Editing a nanobody against the tail terminator

We start with a nanobody whose CDR loops lie across a set of strands and neighbouring loops on its target, the tail terminator protein. Nothing here comes from a binding measurement; every structure and every effect is predicted.

Target sequence: MARPRLELQKILKDIVPNVYFQPPNNLQMAYPCIIYARDNMDVSYADNGPYRHAIRYEVTVIDQNPDSALVDQVALLPLASHNRFFTADNLNHDVFTLYF

Starting nanobody: QVQLVESGGGSVQAGGSLRLSCAASGSISRIYIVGWFRQAPGKEREGVAALIIRFGLAYYADSVKGRFTVSLDNAKNTVYLQMNSLKPEDTALYYCAADLQGQRSSSSLSGLAYWGQGTQVTVSA

Folding the sequences together gives this model.
């Protein structure tokens, strides 16, 4: 059974105060932050292991600090995997796939 | 695979405007990020703007903030760069580039996987 999104919101808020779910384009965000969105709404009933009933999220940690502890904390979440890293506008972006 | 085609380049007087288009083959929903880059004669290629497609999150180089705007038309699979208040120093060959969702990328935007051929922008004093 996929867990409620608001439970994920709370878990991410324990990592960093600024957490935005699918933020609109005009939102002025504060940094450091986590932004996330549903990546796939497919609730699979196939027997494919630990995430067969989970929702896939894309979770991005955005931080000016190159030694951000937030990245490590997200990496340790169950069913999290790191996809990419890049810098833009002096902000470090670490992008994860997370099943919840 | 993604193919990117830029258009909209041309000549304009200082203070003028141009809109560049970056048309992507296939569904734009497979693209994670589109970046706009430019290269002036005798200079290194530099990042101008970027758009994270899923969130509509835009970034700009300091030299273009407030003058350039990046936007997306999902129906046309096209990312636009609106360039206002153009200056002679904006003269360059402009490229769009992209990475797909799920791809490993470098620590900089200059390492994007797919690149267009470029479109020339010339701004006269």
């Amino acid at each position: 059974m996929a867990r409620p999104r608001l439970e994920l919101q709370k878990i991410l808020k324990d990592i960093v105060p600024n957490v935005y779910f699918q933020p609109p384009n005009n939102l002025q965000m504060a940094y450091p932050c986590i932004i996330y969105a549903r990546d796939n709404m497919d609730v699979s009933y196939a027997d494919n292991g630990p995430y067969r009933h989970a929702i896939r999220y894309e979770v991005t940690v955005i931080d000016q600090n190159p030694d951000s502890a937030l990245v490590d904390q997200v990496a340790l979440l169950p069913l999290a995997s790191h996809n990419r890293f890049f810098t833009a506008d002096n902000l470090n972006h670490d992008v994860f796939t997370l099943y919840f | 695979q993604v193919q990117l085609v830029e258009s909209g380049g041309g000549s304009v007087q200082a203070g003028g405007s141009l809109r560049l288009s970056c048309a992507a083959s296939g569904s734009i929903s497979r693209i994670y990020i589109v970046g706009w880059f430019r290269q002036a004669p005798g200079k290194e290629r530099e990042g101008v703007a970027a758009l994270i497609i899923r969130f509509g999150l835009a970034y700009y180089a300091d030299s273009v903030k407030g003058r350039f705007t990046v936007s997306l038309d999902n129906a046309k699979n096209t990312v636009y760069l609106q360039m206002n208040s153009l200056k002679p120093e904006d003269t360059a060959l402009y490229y769009c580039a992209a990475d797909l969702q799920g791809q490993r990328s470098s620590s900089s935007l200059s390492g994007l996987a797919y690149w267009g051929q470029g479109t020339q922008v010339t701004v006269s004093a």

Numbering runs sequentially along each chain, without an antibody scheme. The binder's Tyr32, Ile33, Ile52 and Leu109 gather around target Phe86. In CDR2, Arg54 forms salt bridges with target Asp39 and Glu58, while Phe55, Leu57 and Tyr59 rest on the surface. In CDR3, Asp99 pairs with target Arg84, and framework Lys65 pairs with target Asp89. Each candidate is made from, and compared with, the best so far, which we call the working design.

1. Swap in Phe55→Tyr and the prediction is a stronger binder. This CDR2 ring lies against target Pro23, Ile35, Tyr36 and Ala37. Tyrosine keeps those contacts and adds a hydrogen bond to target Glu58. Binder Arg54 loses some packing against target Asp39, but the new bond plausibly outweighs that. Tyr55 enters the working design.

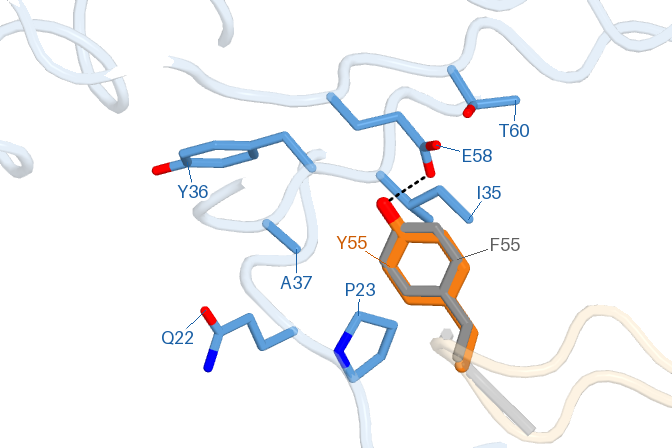
Phe55→Tyr near target Pro23, Ile35, Tyr36, Ala37 and Glu58, with the old side chain gray, the new one orange and target residues blue. Throughout, dashed lines are the polar contacts of just the one model drawn; the discussion ignores those that don't recur across predictions.

2. Next is Leu57→Ile, predicted to be indistinguishable from the working design. Either side chain at this CDR2 position leans on target Met29. They match in size and are both hydrophobic, so moving the branch point apparently matters little. We keep leucine.

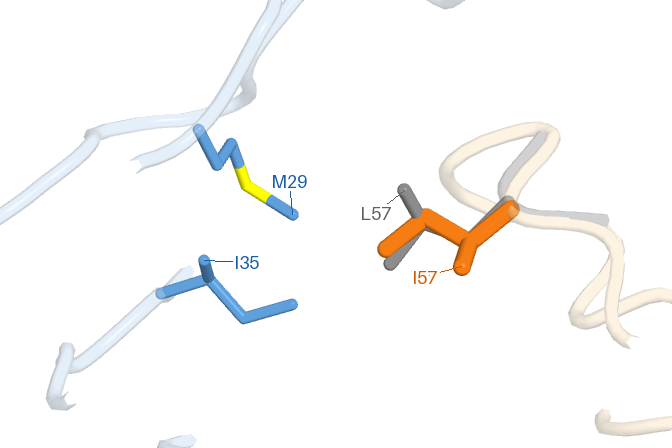
Leu57→Ile beside target Met29 and Ile35.

3. According to the model, Ile52→Ala/Arg104→Tyr sharply decreases binding. Before the edits, CDR2 Ile52 sits against target Phe86, and CDR3 Arg104 just grazes target Asn83. Afterwards, the binder cannot be placed reliably. Shrinking isoleucine may strip hydrophobic cover from Phe86, but we cannot separate the two edits. Both are dropped.

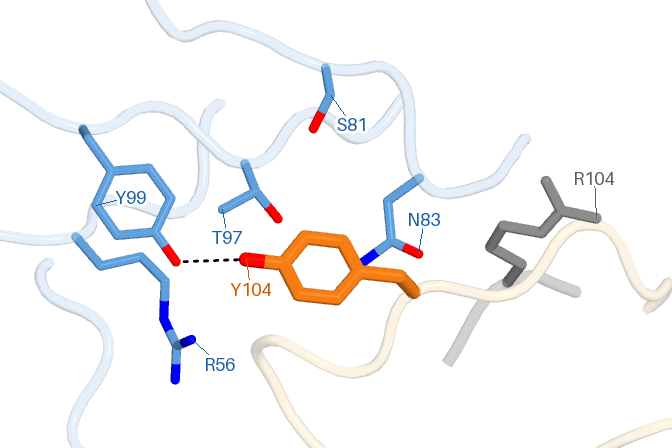
Arg104→Tyr with target Arg56, Ser81, Asn83, Thr97 and Tyr99.

4. With Tyr55→Asn, we get a far weaker predicted binder. The ring that spans target Pro23, Ile35, Tyr36 and Ala37 is gone, and no dependable pose emerges. Asparagine can form hydrogen bonds, but it is short and offers little nonpolar surface. Since phenylalanine and tyrosine both sit well here, the ring seems to be the foundation and the bond to target Glu58 a bonus. Tyrosine stays.

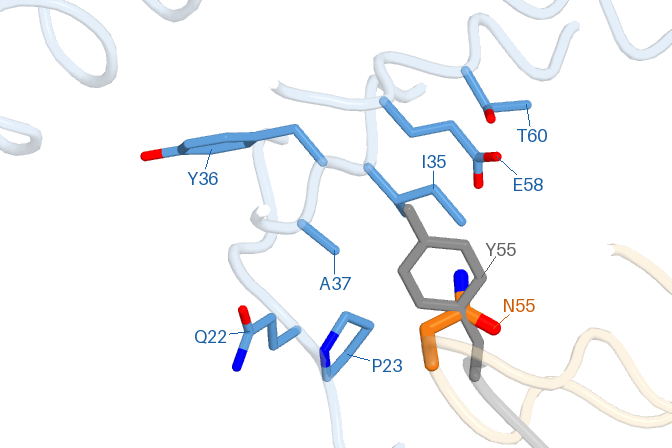
Tyr55→Asn near target Pro23, Ile35, Tyr36, Ala37 and Glu58.

5. Now Gly56→Glu, which the model rates as probably tighter than the working design. Glycine, in CDR2, has no side chain and only brushes target Asn25. Glutamate reaches out and settles against that loop residue. No salt bridge or hydrogen bond appears, so added contact surface is the likeliest explanation. We carry Glu56 forward.

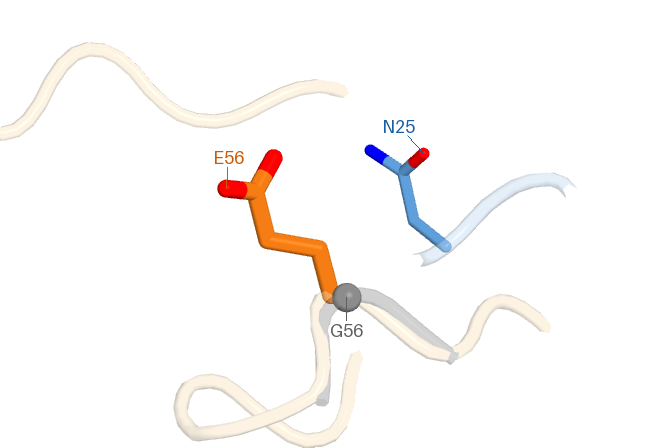
Gly56→Glu beside target Asn25.

6. In the model, Ser107→Asn leaves binding essentially unaffected. This CDR3 serine rests against target Phe85; asparagine does too, and adds a hydrogen bond to its backbone. A new bond need not bring a gain, perhaps because both partners must give up water to form it. Serine remains.

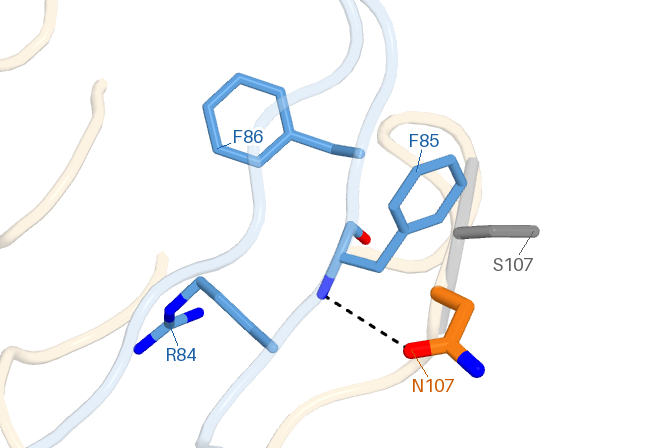
Ser107→Asn with target Arg84, Phe85 and Phe86.

7. Put in Ile33→Glu/Gly102→Glu and the binder is predicted to end up much weaker. CDR1 Ile33 normally contacts target Phe86, while CDR3 Gly102 skims target Arg84. The candidate has no trustworthy placement. A charge against the face of Phe86 could be costly, and so could losing a flexible glycine in the loop. We cannot tell which matters, and keep neither edit.

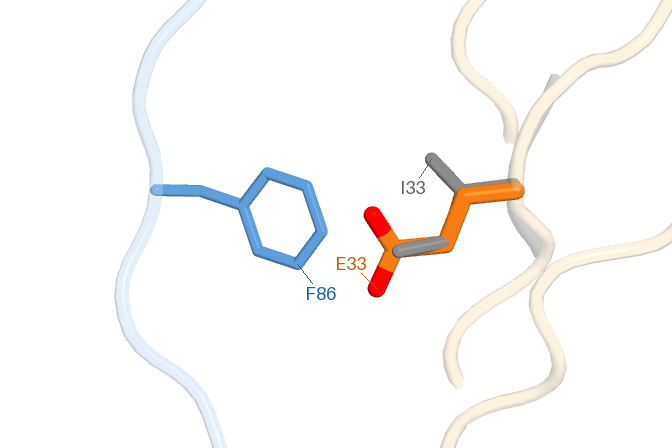
Ile33→Glu near target Phe86, with the candidate laid onto the earlier design's pose.

8. For Tyr59→Asn/Arg104→His, the forecast is far looser binding. CDR2 Tyr59 lies along target Ala88, Asp89 and His93, and hydrogen-bonds to the histidine. Arg104 only skirts target His82 and Asn83. With both replaced, the model finds no convincing arrangement. Losing the tyrosine's reach is a natural suspect, but Arg104 also changes in candidate 3, so its role stays open. The working design stands.

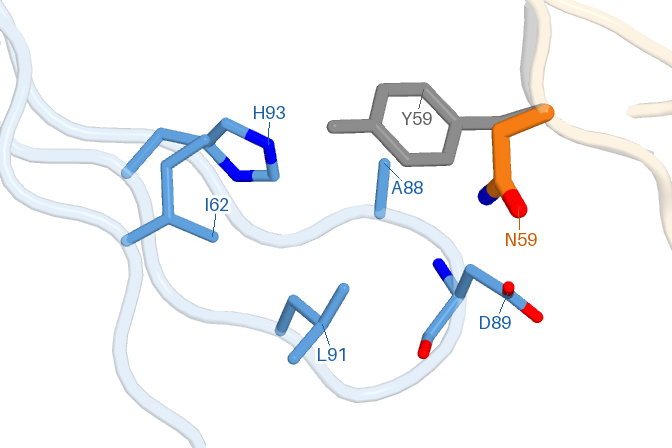
Tyr59→Asn near target Ala88, Asp89 and His93, with the candidate laid onto the earlier design's pose.

9. By the model's account, Ala50→Leu/Ser106→Thr increases binding. In CDR2, Ala50 has no lasting contact with the target, whereas leucine just reaches target Ala88. In CDR3, Ser106 lightly touches target Phe85, and threonine loses even that. These small shifts do not explain the gain, and neither edit can claim it alone. Both join the working design.

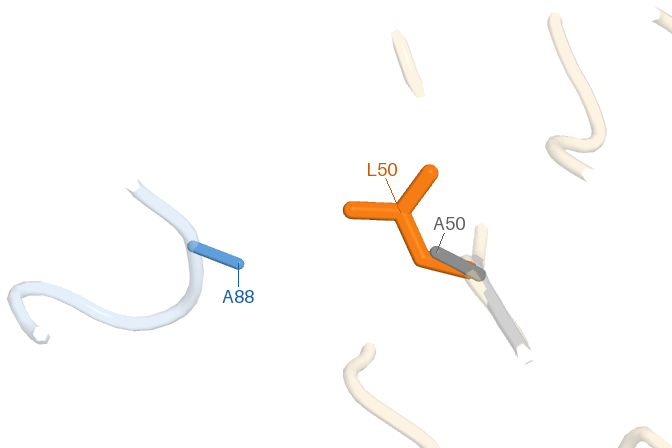
Ala50→Leu beside target Ala88.

10. Swap in Ser29→Arg and predicted binding stays just like that of the working design. Neither residue at this CDR1 position makes a persistent contact with the target, so the added positive charge seems to find no partner. We stay with serine.

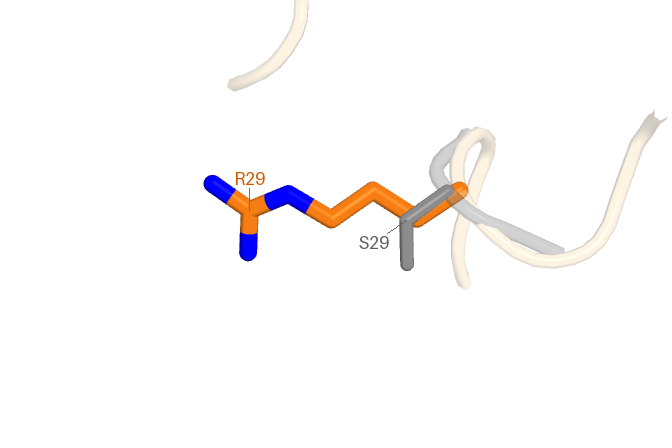
Ser29→Arg, with no target residue close enough to be drawn.

11. Then comes Asp99→Glu/Gln101→Phe, expected to bind far more loosely. Both sit in CDR3. Position 101 trades a faint contact with target Glu58 for packing against target Met41, while position 99 loses its salt bridge to target Arg84. The new hydrophobic contact may not make up for the broken charge pair, though the bulky ring could itself disturb the loop. Both edits are discarded.

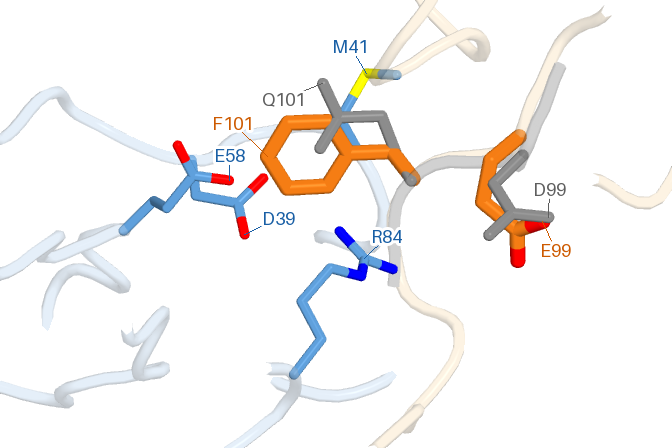
Gln101→Phe/Asp99→Glu with target Asp39, Met41, Glu58 and Arg84.

12. According to the model, Leu57→Ile on the current working design leaves binding about the same. Leucine's solid contact with target Met29 becomes a light touch on both Met29 and Ile35. One small hydrophobic contact appears to stand in for another, and leucine is retained.

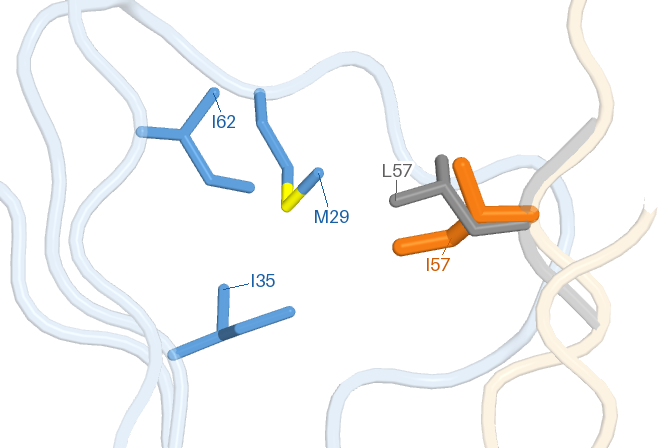
Leu57→Ile with target Met29, Ile35 and Ile62.

13. Try Ser107→Asn in this background and we get an equally strong predicted binder. Serine now only grazes target Phe85, and asparagine does no more. The backbone hydrogen bond from candidate 6 does not reappear, which suggests it is not a robust feature. Nothing is carried forward.

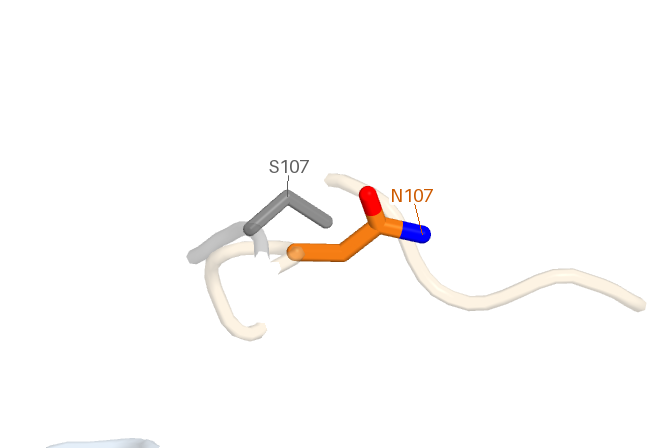
Ser107→Asn, with no target residue close enough to be drawn.

14. Now Ser29→Arg/Ser107→Asn, probably indistinguishable from the working design in predicted binding. Arg29 still finds nothing to hold on the target. Asn107 sits more firmly against target Phe85 than serine does, without a discernible benefit. We keep both serines.

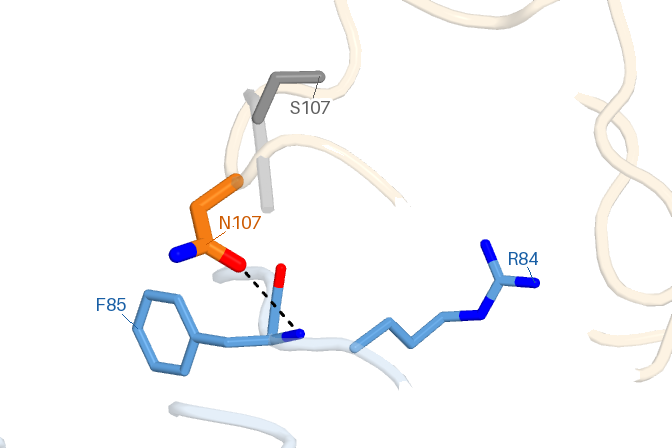
Ser107→Asn beside target Arg84 and Phe85.

15. In the model, Leu57→Ile/Ser107→Asn makes no real difference to binding. Ile57 again exchanges close contact with target Met29 for glancing contacts with Met29 and Ile35, and Asn107, like serine, brushes target Phe85. Elsewhere, binder Tyr55 loses contact with target Tyr36, while binder Asp62 is no longer close to the like-charged target Asp89. That loss and that relief may offset each other. The working design is unchanged.

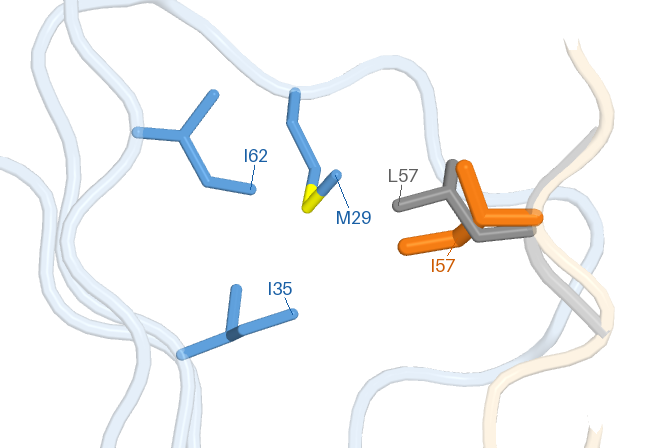
Leu57→Ile with target Met29, Ile35 and Ile62.

16. Swap in Asp99→Glu by itself and the prediction is a weaker binder. The salt bridge with target Arg84 fades to a marginal contact. The charge is the same, so the extra methylene probably puts the carboxylate out of position. This edit can therefore account for some of the larger loss in candidate 11, with Phe101 perhaps contributing the rest. Aspartate stays.

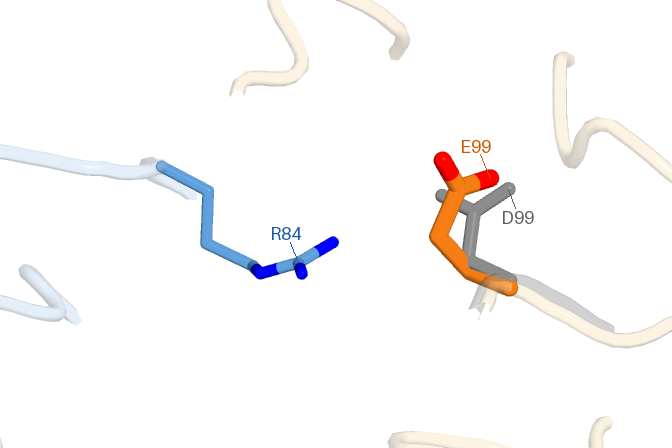
Asp99→Glu beside target Arg84.

The best design overall is candidate 9, which carries Ala50→Leu/Phe55→Tyr/Gly56→Glu/Ser106→Thr. It is predicted to bind far better than the start, with moderate confidence in the modelled interface.

Final nanobody: QVQLVESGGGSVQAGGSLRLSCAASGSISRIYIVGWFRQAPGKEREGVALLIIRYELAYYADSVKGRFTVSLDNAKNTVYLQMNSLKPEDTALYYCAADLQGQRSTSSLSGLAYWGQGTQVTVSA

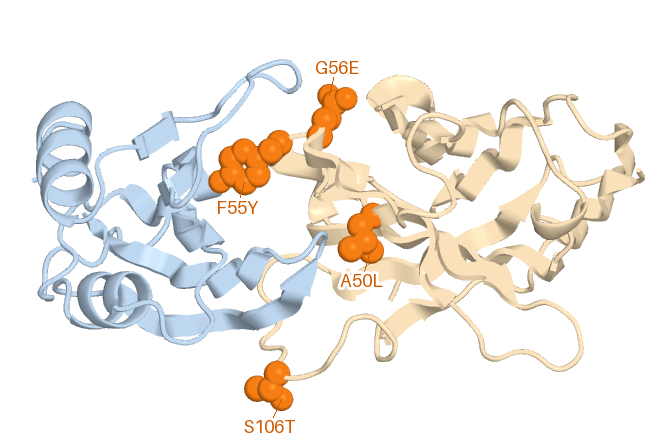
The whole final complex, with the target pale blue, the binder pale orange and side chains that differ from the start as orange spheres.

So what does this target want? The predictions favor an aromatic ring at binder position 55, preferably tyrosine, which covers target Pro23 and Ile35 through Ala37 while bonding to Glu58. They favor glutamate over glycine at binder 56, against target Asn25, and the short aspartate at binder 99, facing target Arg84. Binder Leu50 and Thr106 help as a pair, for reasons that remain unclear.

The modelled interface also rests on binder Tyr32, Ile33 and Ile52 around target Phe86, and on binder Tyr59 at target His93, although the evidence for 33, 52 and 59 comes only from paired edits. Binder Tyr32, Arg54 and Lys65 are never varied, but the last two supply positive charge to target Asp39, Glu58 and Asp89. The CDR3 backbone adds hydrogen bonds to target Asn83 and Arg84.

Binder positions 29, 57 and 107 tolerate the replacements tried, without predicted gain. The predictions argue against trading the ring at 55 for a small polar group or lengthening the acid at 99, and, more tentatively, against shrinking or charging the hydrophobic side chains around target Phe86.